Researcher: The target is the abasic site processing protein from Dubosiella newyorkensis: MCGQFYISNDILKATRNYAPISHFEQEQLHFGTIYPSAKTLVLCRQEDHIAAKIMRFGIEYKGFKKALINARSETVLSKWMFRSDFIHSRVAIPVCSFYEWTADKEKIIFTRSHHSVFFIAGFCQDDQFIILTREANESMSPYHSRMPLLLKDDQVLPYLTDLEMAKTYLKEGSFPLEAKSADPQIKLF

The starting minibinder is: LDVELDPNDSPETIMAKLKEAMDRKEAEGGHDDPAVMRDFEILMAMYVAVAEKYGRDPADDFNLQDV

The predicted pose of the binder on its target:
Amino acid sequence: MCGQFYISNDILKATRNYAPISHFEQEQLHFGTIYPSAKTLVLCRQEDHIAAKIMRFGIEYKGFKKALINARSETVLSKWMFRSDFIHSRVAIPVCSFYEWTADKEKIIFTRSHHSVFFIAGFCQDDQFIILTREANESMSPYHSRMPLLLKDDQVLPYLTDLEMAKTYLKEGSFPLEAKSADPQIKLF
Amino acid sequence: LDVELDPNDSPETIMAKLKEAMDRKEAEGGHDDPAVMRDFEILMAMYVAVAEKYGRDPADDFNLQDV
Repeated sequence: MCGQFYISNDILKATRNYAPISHFEQEQLHFGTIYPSAKTLVLCRQEDHIAAKIMRFGIEYKGFKKALINARSETVLSKWMFRSDFIHSRVAIPVCSFYEWTADKEKIIFTRSHHSVFFIAGFCQDDQFIILTREANESMSPYHSRMPLLLKDDQVLPYLTDLEMAKTYLKEGSFPLEAKSADPQIKLF
Repeated sequence: LDVELDPNDSPETIMAKLKEAMDRKEAEGGHDDPAVMRDFEILMAMYVAVAEKYGRDPADDFNLQDV
């Protein structure tokens, strides 16, 4: 499952294209690999403007023992747990790369060529966020059947502010990825 | 709520009846109706309470996320 991504100082510039980042928010940000329950910087809509906020990865739904870390874009509008938050509380998460494991448990790093930062689509409840996933595109399908829902730079603002555009991106949001083994050990089988 | 629970129902039977009731509400497409949403929340809360005691993960039972 898509549950780990990497952030560096590069996300600050990409985020500032959309919203200022307060000193308070910057001080809470810790660069490196973001695991479930860790905090990171996200873009969201606040009333009439875009804001950059620190949010925790994983939404704690009432009664569930574990936080949920992803939701399928293919069914997000039909799942009662997710529908309202997607409609009203979308987020865009700047990342440098993300990780996924093959069936043979090889860890793969995924990046966007010629881009130091790209955005994953998601939604939030309070200060907790979840990422959206989709069927893997051709560049990712050799490694894993699922991928994060990805936003091109010109899709970030419409995704955050326009529900009908966001619905379009549920079906169309991706771009080619570059894959690199994080552990290049030779597989015996 | 459109579900009939018997005092003698096993935990497995209770969860199956609650899930069937929730699946019917999803299939009916009443996502924008506050009363239907309220019924769904009640049913899910009941399901989660039983599932926790029985050691099941409701997220798996309802196919809520990728594994």

Modeller: Every structure and effect here comes from a prediction model's assessment of the interface, with nothing measured in a lab.

Researcher: What does H31P do to the binder?

Modeller: It is predicted to bind worse, so the starting design remains the parent sequence. The binder's loop residue H31 hydrogen-bonds to the backbone of target S78 and rests against S78, W80 and R83. Proline cannot donate a hydrogen bond and restricts the loop, either of which may matter here. The variant has no reliable pose to examine.

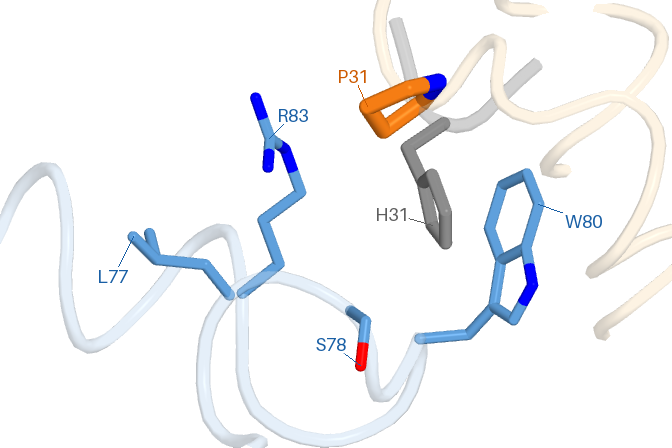
H31P overlaid on the parent's pose near target S78, W80 and R83, with the old side chain gray, the new one orange and target residues blue. In every panel, a dashed line is a polar contact in that particular model; the text counts only contacts that most of the models share.

Researcher: How about V48A?

Modeller: The calculation disfavors it. V48, in the binder's second helix, lies against target G63. Glycine has no side chain to offer, so the binder probably needs valine's bulk to reach it. With alanine, the binder cannot be placed with confidence.

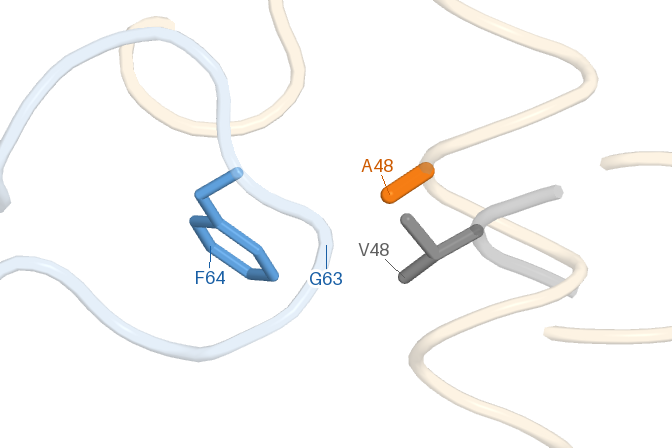
V48A beside target G63 and F64.

Researcher: And E26I?

Modeller: The modelled interface deteriorates. E26, in the binder's first helix, leans on target W80. Isoleucine exchanges a flexible, charged side chain for a branched, nonpolar one that may fit poorly there, but the resulting pose is too uncertain to tell.

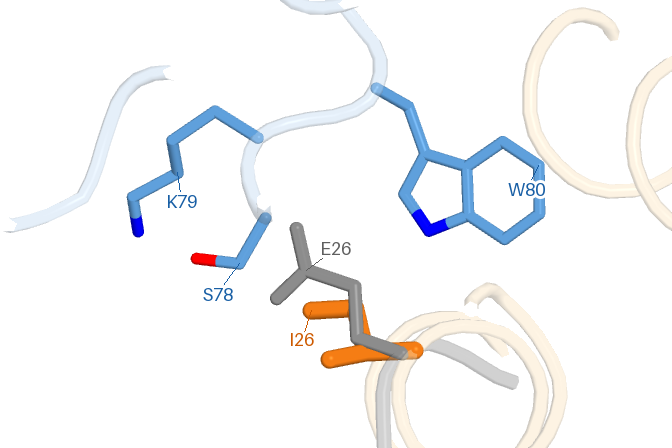
E26I overlaid on the parent's pose near target S78, K79 and W80.

Researcher: What happens with K25L?

Modeller: This one is predicted to bind better and becomes the parent sequence. K25, also in the first helix, only grazes target W80, and leucine makes no consistent target contact, so the contacts don't explain the gain.

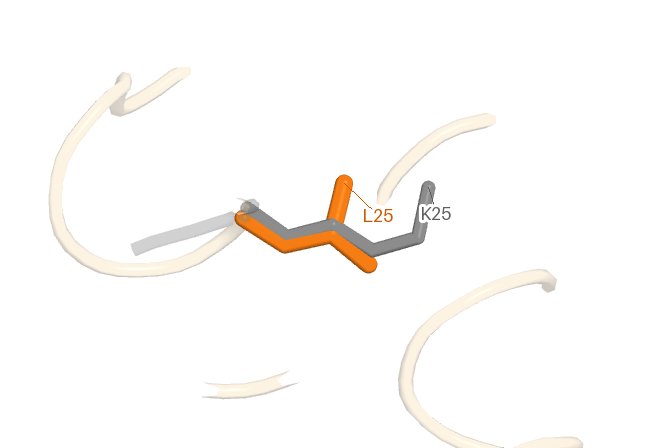
K25L, with no target residue near enough to draw.

Researcher: What does F62Q do on that background?

Modeller: It is strongly disfavored, and the parent stays. F62, in the binder's third helix, only brushes target K79, yet glutamine leaves no trustworthy pose. Perhaps the nonpolar ring supports the binder's own packing in a way an amide cannot.

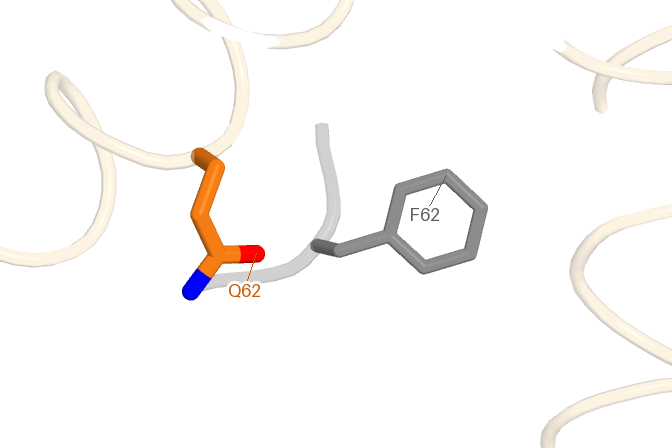
F62Q overlaid on the parent's pose, with no target residue in drawing range.

Researcher: How does V36A fare?

Modeller: The modelled interface improves, and the change is carried forward. In this parent, V36 of the second helix has no stable target contact, whereas alanine sits against target W80. Binder L25 now reaches W80 too, while H31 stops packing on target S78 and hydrogen-bonds to R83. The smaller side chain may let the tryptophan settle closer.

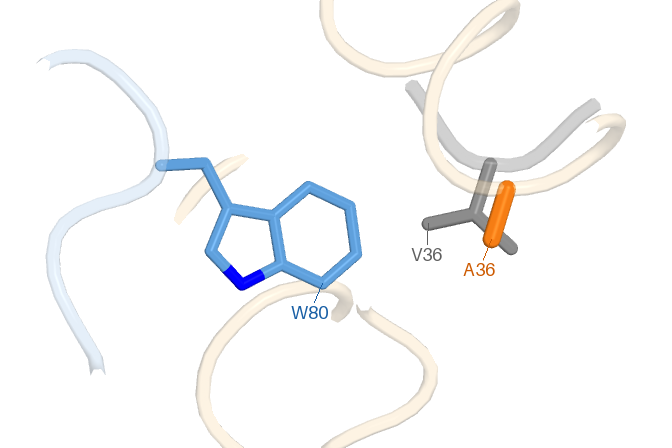
V36A next to target W80.

Researcher: What about V67F?

Modeller: It is predicted to bind worse, so valine stays. Either residue at the binder's C-terminus makes a backbone-to-backbone hydrogen bond with target M1. The ring adds no contact, and the cause of the decline is unclear.

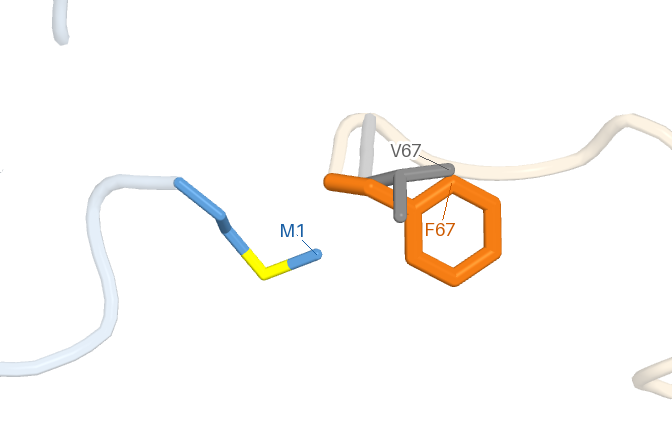
V67F beside target M1.

Researcher: And G30D?

Modeller: The calculation favors it, and it joins the parent sequence. Glycine and aspartate alike only skim target W80 from this binder loop. The neighbours shift, though: H31 moves its hydrogen bond from target R83 to W80, and D32 gains a salt bridge with R83. Aspartate may help indirectly by restricting the loop's shape.

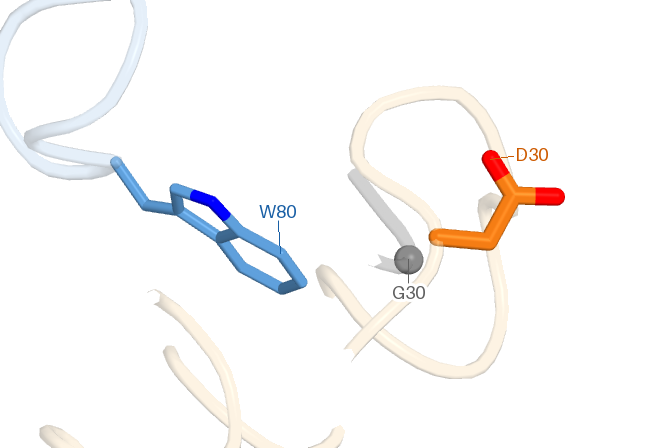
G30D near target W80.

Researcher: What comes of F40H?

Modeller: The modelled interface deteriorates, and F40 stays. Both rings pack on target W80 from the second helix, but histidine is smaller and more polar, probably a poorer partner for tryptophan. Binder D32 also loses its salt bridge with target R83, and H31 switches its hydrogen bond back to R83.

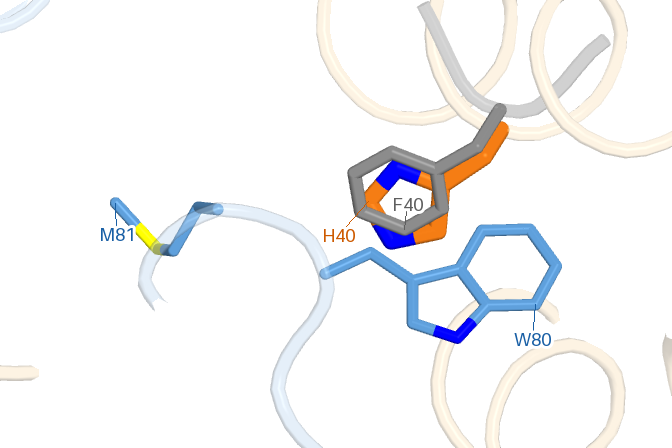
F40H beside target W80 and M81.

Researcher: How about D66Q?

Modeller: It is disfavored. In the binder's tail, D66 forms salt bridges with target R72 and R146 and hydrogen-bonds to T133, while its backbone bonds to N70. Glutamine makes only glancing contacts, and binder N63 loses its hydrogen bonds to R72. A neutral amide apparently cannot replace a negative charge beside these arginines.

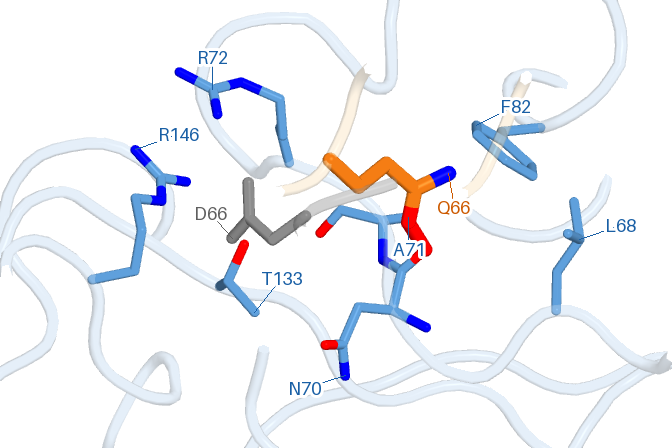
D66Q among target residues including N70, R72, T133 and R146.

Researcher: What does Q65T do?

Modeller: The variant is predicted to bind worse and is set aside. Binder Q65 lies along target L68 and N70, hydrogen-bonding to the backbone of I69 and N70, while its own backbone bonds to R72. Threonine holds no lasting contact, and the pose shifts. It is probably too short to reach that stretch of backbone.

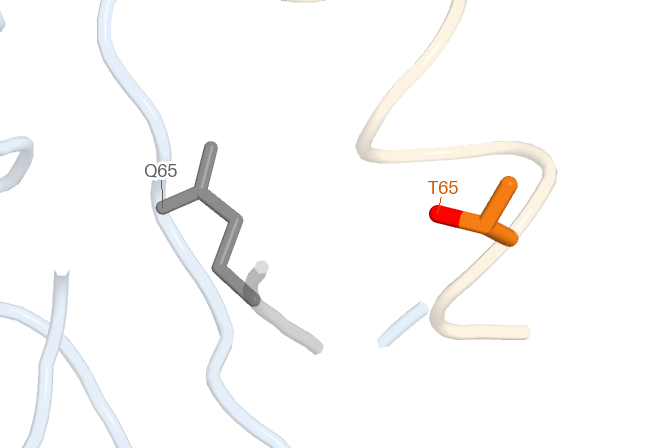
Q65T with the old binder overlaid on the new pose, and no target residue close enough to draw.

Researcher: And F62E?

Modeller: The calculation disfavors it. Glutamate trades phenylalanine's faint contact with target K79 for an equally faint one with R72. Elsewhere, binder E26 gains a salt bridge with K79, while D32 loses its own with R83. As with glutamine, a polar side chain seems ill-suited here.

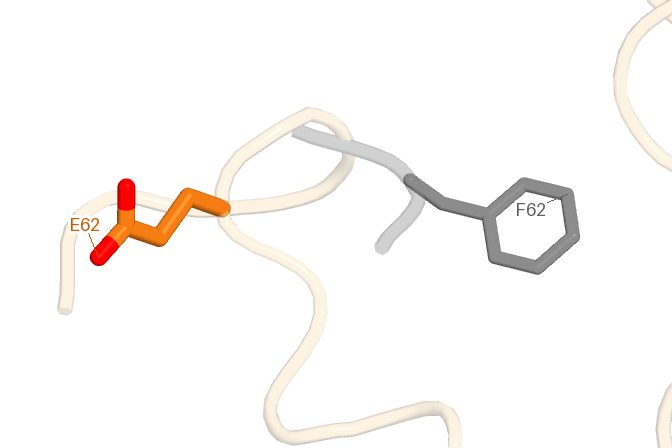
F62E with the old binder overlaid on the new pose, and no target residue in drawing range.

Researcher: What is the effect of D57W?

Modeller: The modelled interface deteriorates sharply, so the parent is unchanged. D57, in the loop before the binder's third helix, rests on target K65 and hydrogen-bonds to its backbone. Tryptophan loses that hold and merely grazes F64. Binder P58 also comes away from target G63 and F64, suggesting that the bulky ring disrupts the local fit.

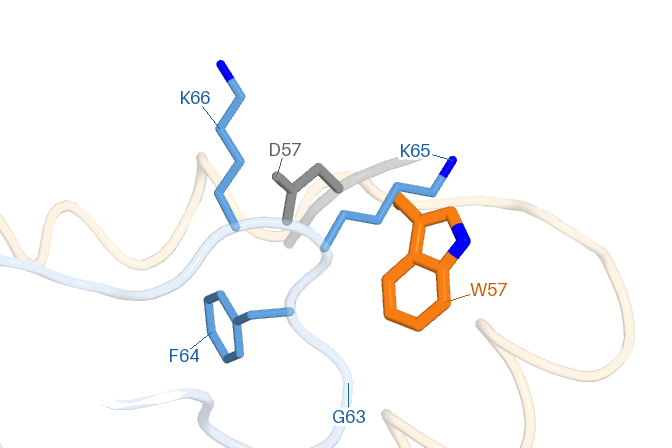
D57W near target G63, F64, K65 and K66.

Researcher: What does H31P do in the current parent sequence?

Modeller: Here it is predicted to bind better, and it is kept. Proline gives up histidine's contact with target S78 and its hydrogen bond to W80, but still packs on W80 and R83. The parent now carries K25L, V36A and G30D, which may let the loop accommodate a rigid residue that was disfavored before. Which of them matters is not isolated.

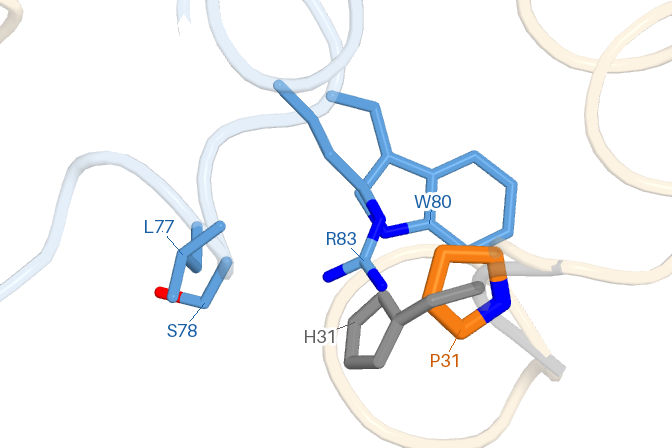
H31P near target L77, S78, W80 and R83.

Researcher: How does F62L fare?

Modeller: It is favored and enters the parent sequence. Leucine only brushes target F64, as phenylalanine did K79. Elsewhere, binder E26 gains packing on K79, V48 reaches F64 and D60 forms a salt bridge with K66, though P58 leaves G63. Given the glutamine and glutamate results, this position seems to prefer a nonpolar side chain, with leucine perhaps fitting more easily than a ring.

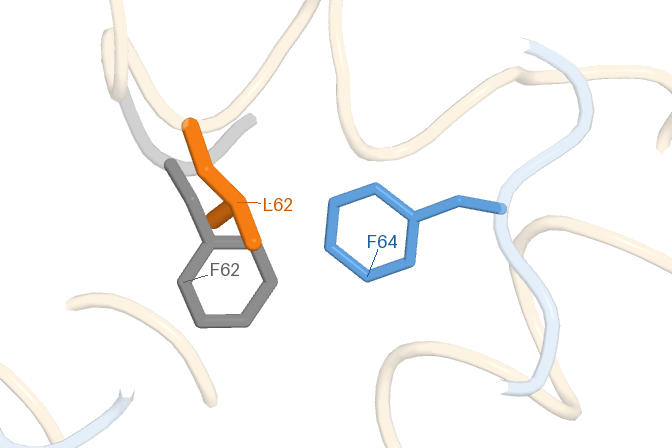
F62L near target F64.

Researcher: And E26A?

Modeller: Predicted binding is about the same, so E26 stays. In this parent it packs on target K79 and W80, forms a salt bridge with K79 and hydrogen-bonds to W80's backbone. Alanine keeps only the packing on W80. Binder E52 takes over from D57 at target K65, D60 loses its salt bridge, and M44 reaches F64, so rearrangement may offset the losses. The earlier isoleucine result could reflect shape or background more than a need for charge.

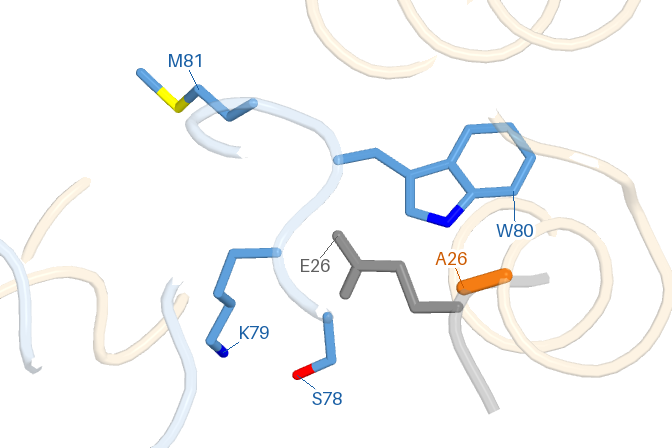
E26A near target S78, K79, W80 and M81.

Researcher: Which design is best overall?

Modeller: The one carrying K25L, G30D, H31P, V36A and F62L. It is predicted to bind far better than the start, with a confidently modelled interface: LDVELDPNDSPETIMAKLKEAMDRLEAEGDPDDPAAMRDFEILMAMYVAVAEKYGRDPADDLNLQDV

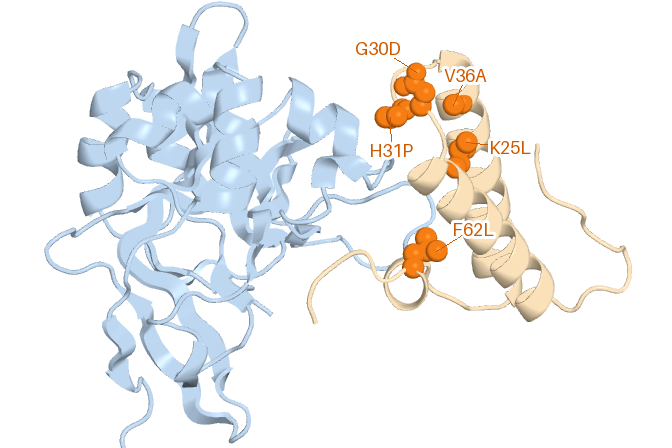
The final complex, with the target pale blue, the binder pale orange and side chains that differ from the start as orange spheres.

Researcher: What does this target want from a binder?

Modeller: The predictions favor a largely nonpolar cradle for target W80, formed by binder L25, P31, A36, M37 and F40, with E26 and D32 at its edge pairing with target K79 and R83. Position 36 does better small, and position 40 with phenylalanine than histidine. Aspartate is favored over glycine at 30, and proline at 31 only in the later background.

Around target G63 and F64, the favored design uses the nonpolar V48, P58, A59 and L64, with a compact aspartate at 57 bonding to the target backbone. In its tail, Q65 reaches the backbone of target I69 and N70, and the negative D66 meets R72 and R146.

The calculations argue against shortening 48 or 65, neutralizing 66, placing large rings at 57 or 67, and using isoleucine at 26, at least in the starting sequence. They also disfavor polar residues at 62, where leucine does best despite hardly meeting the target.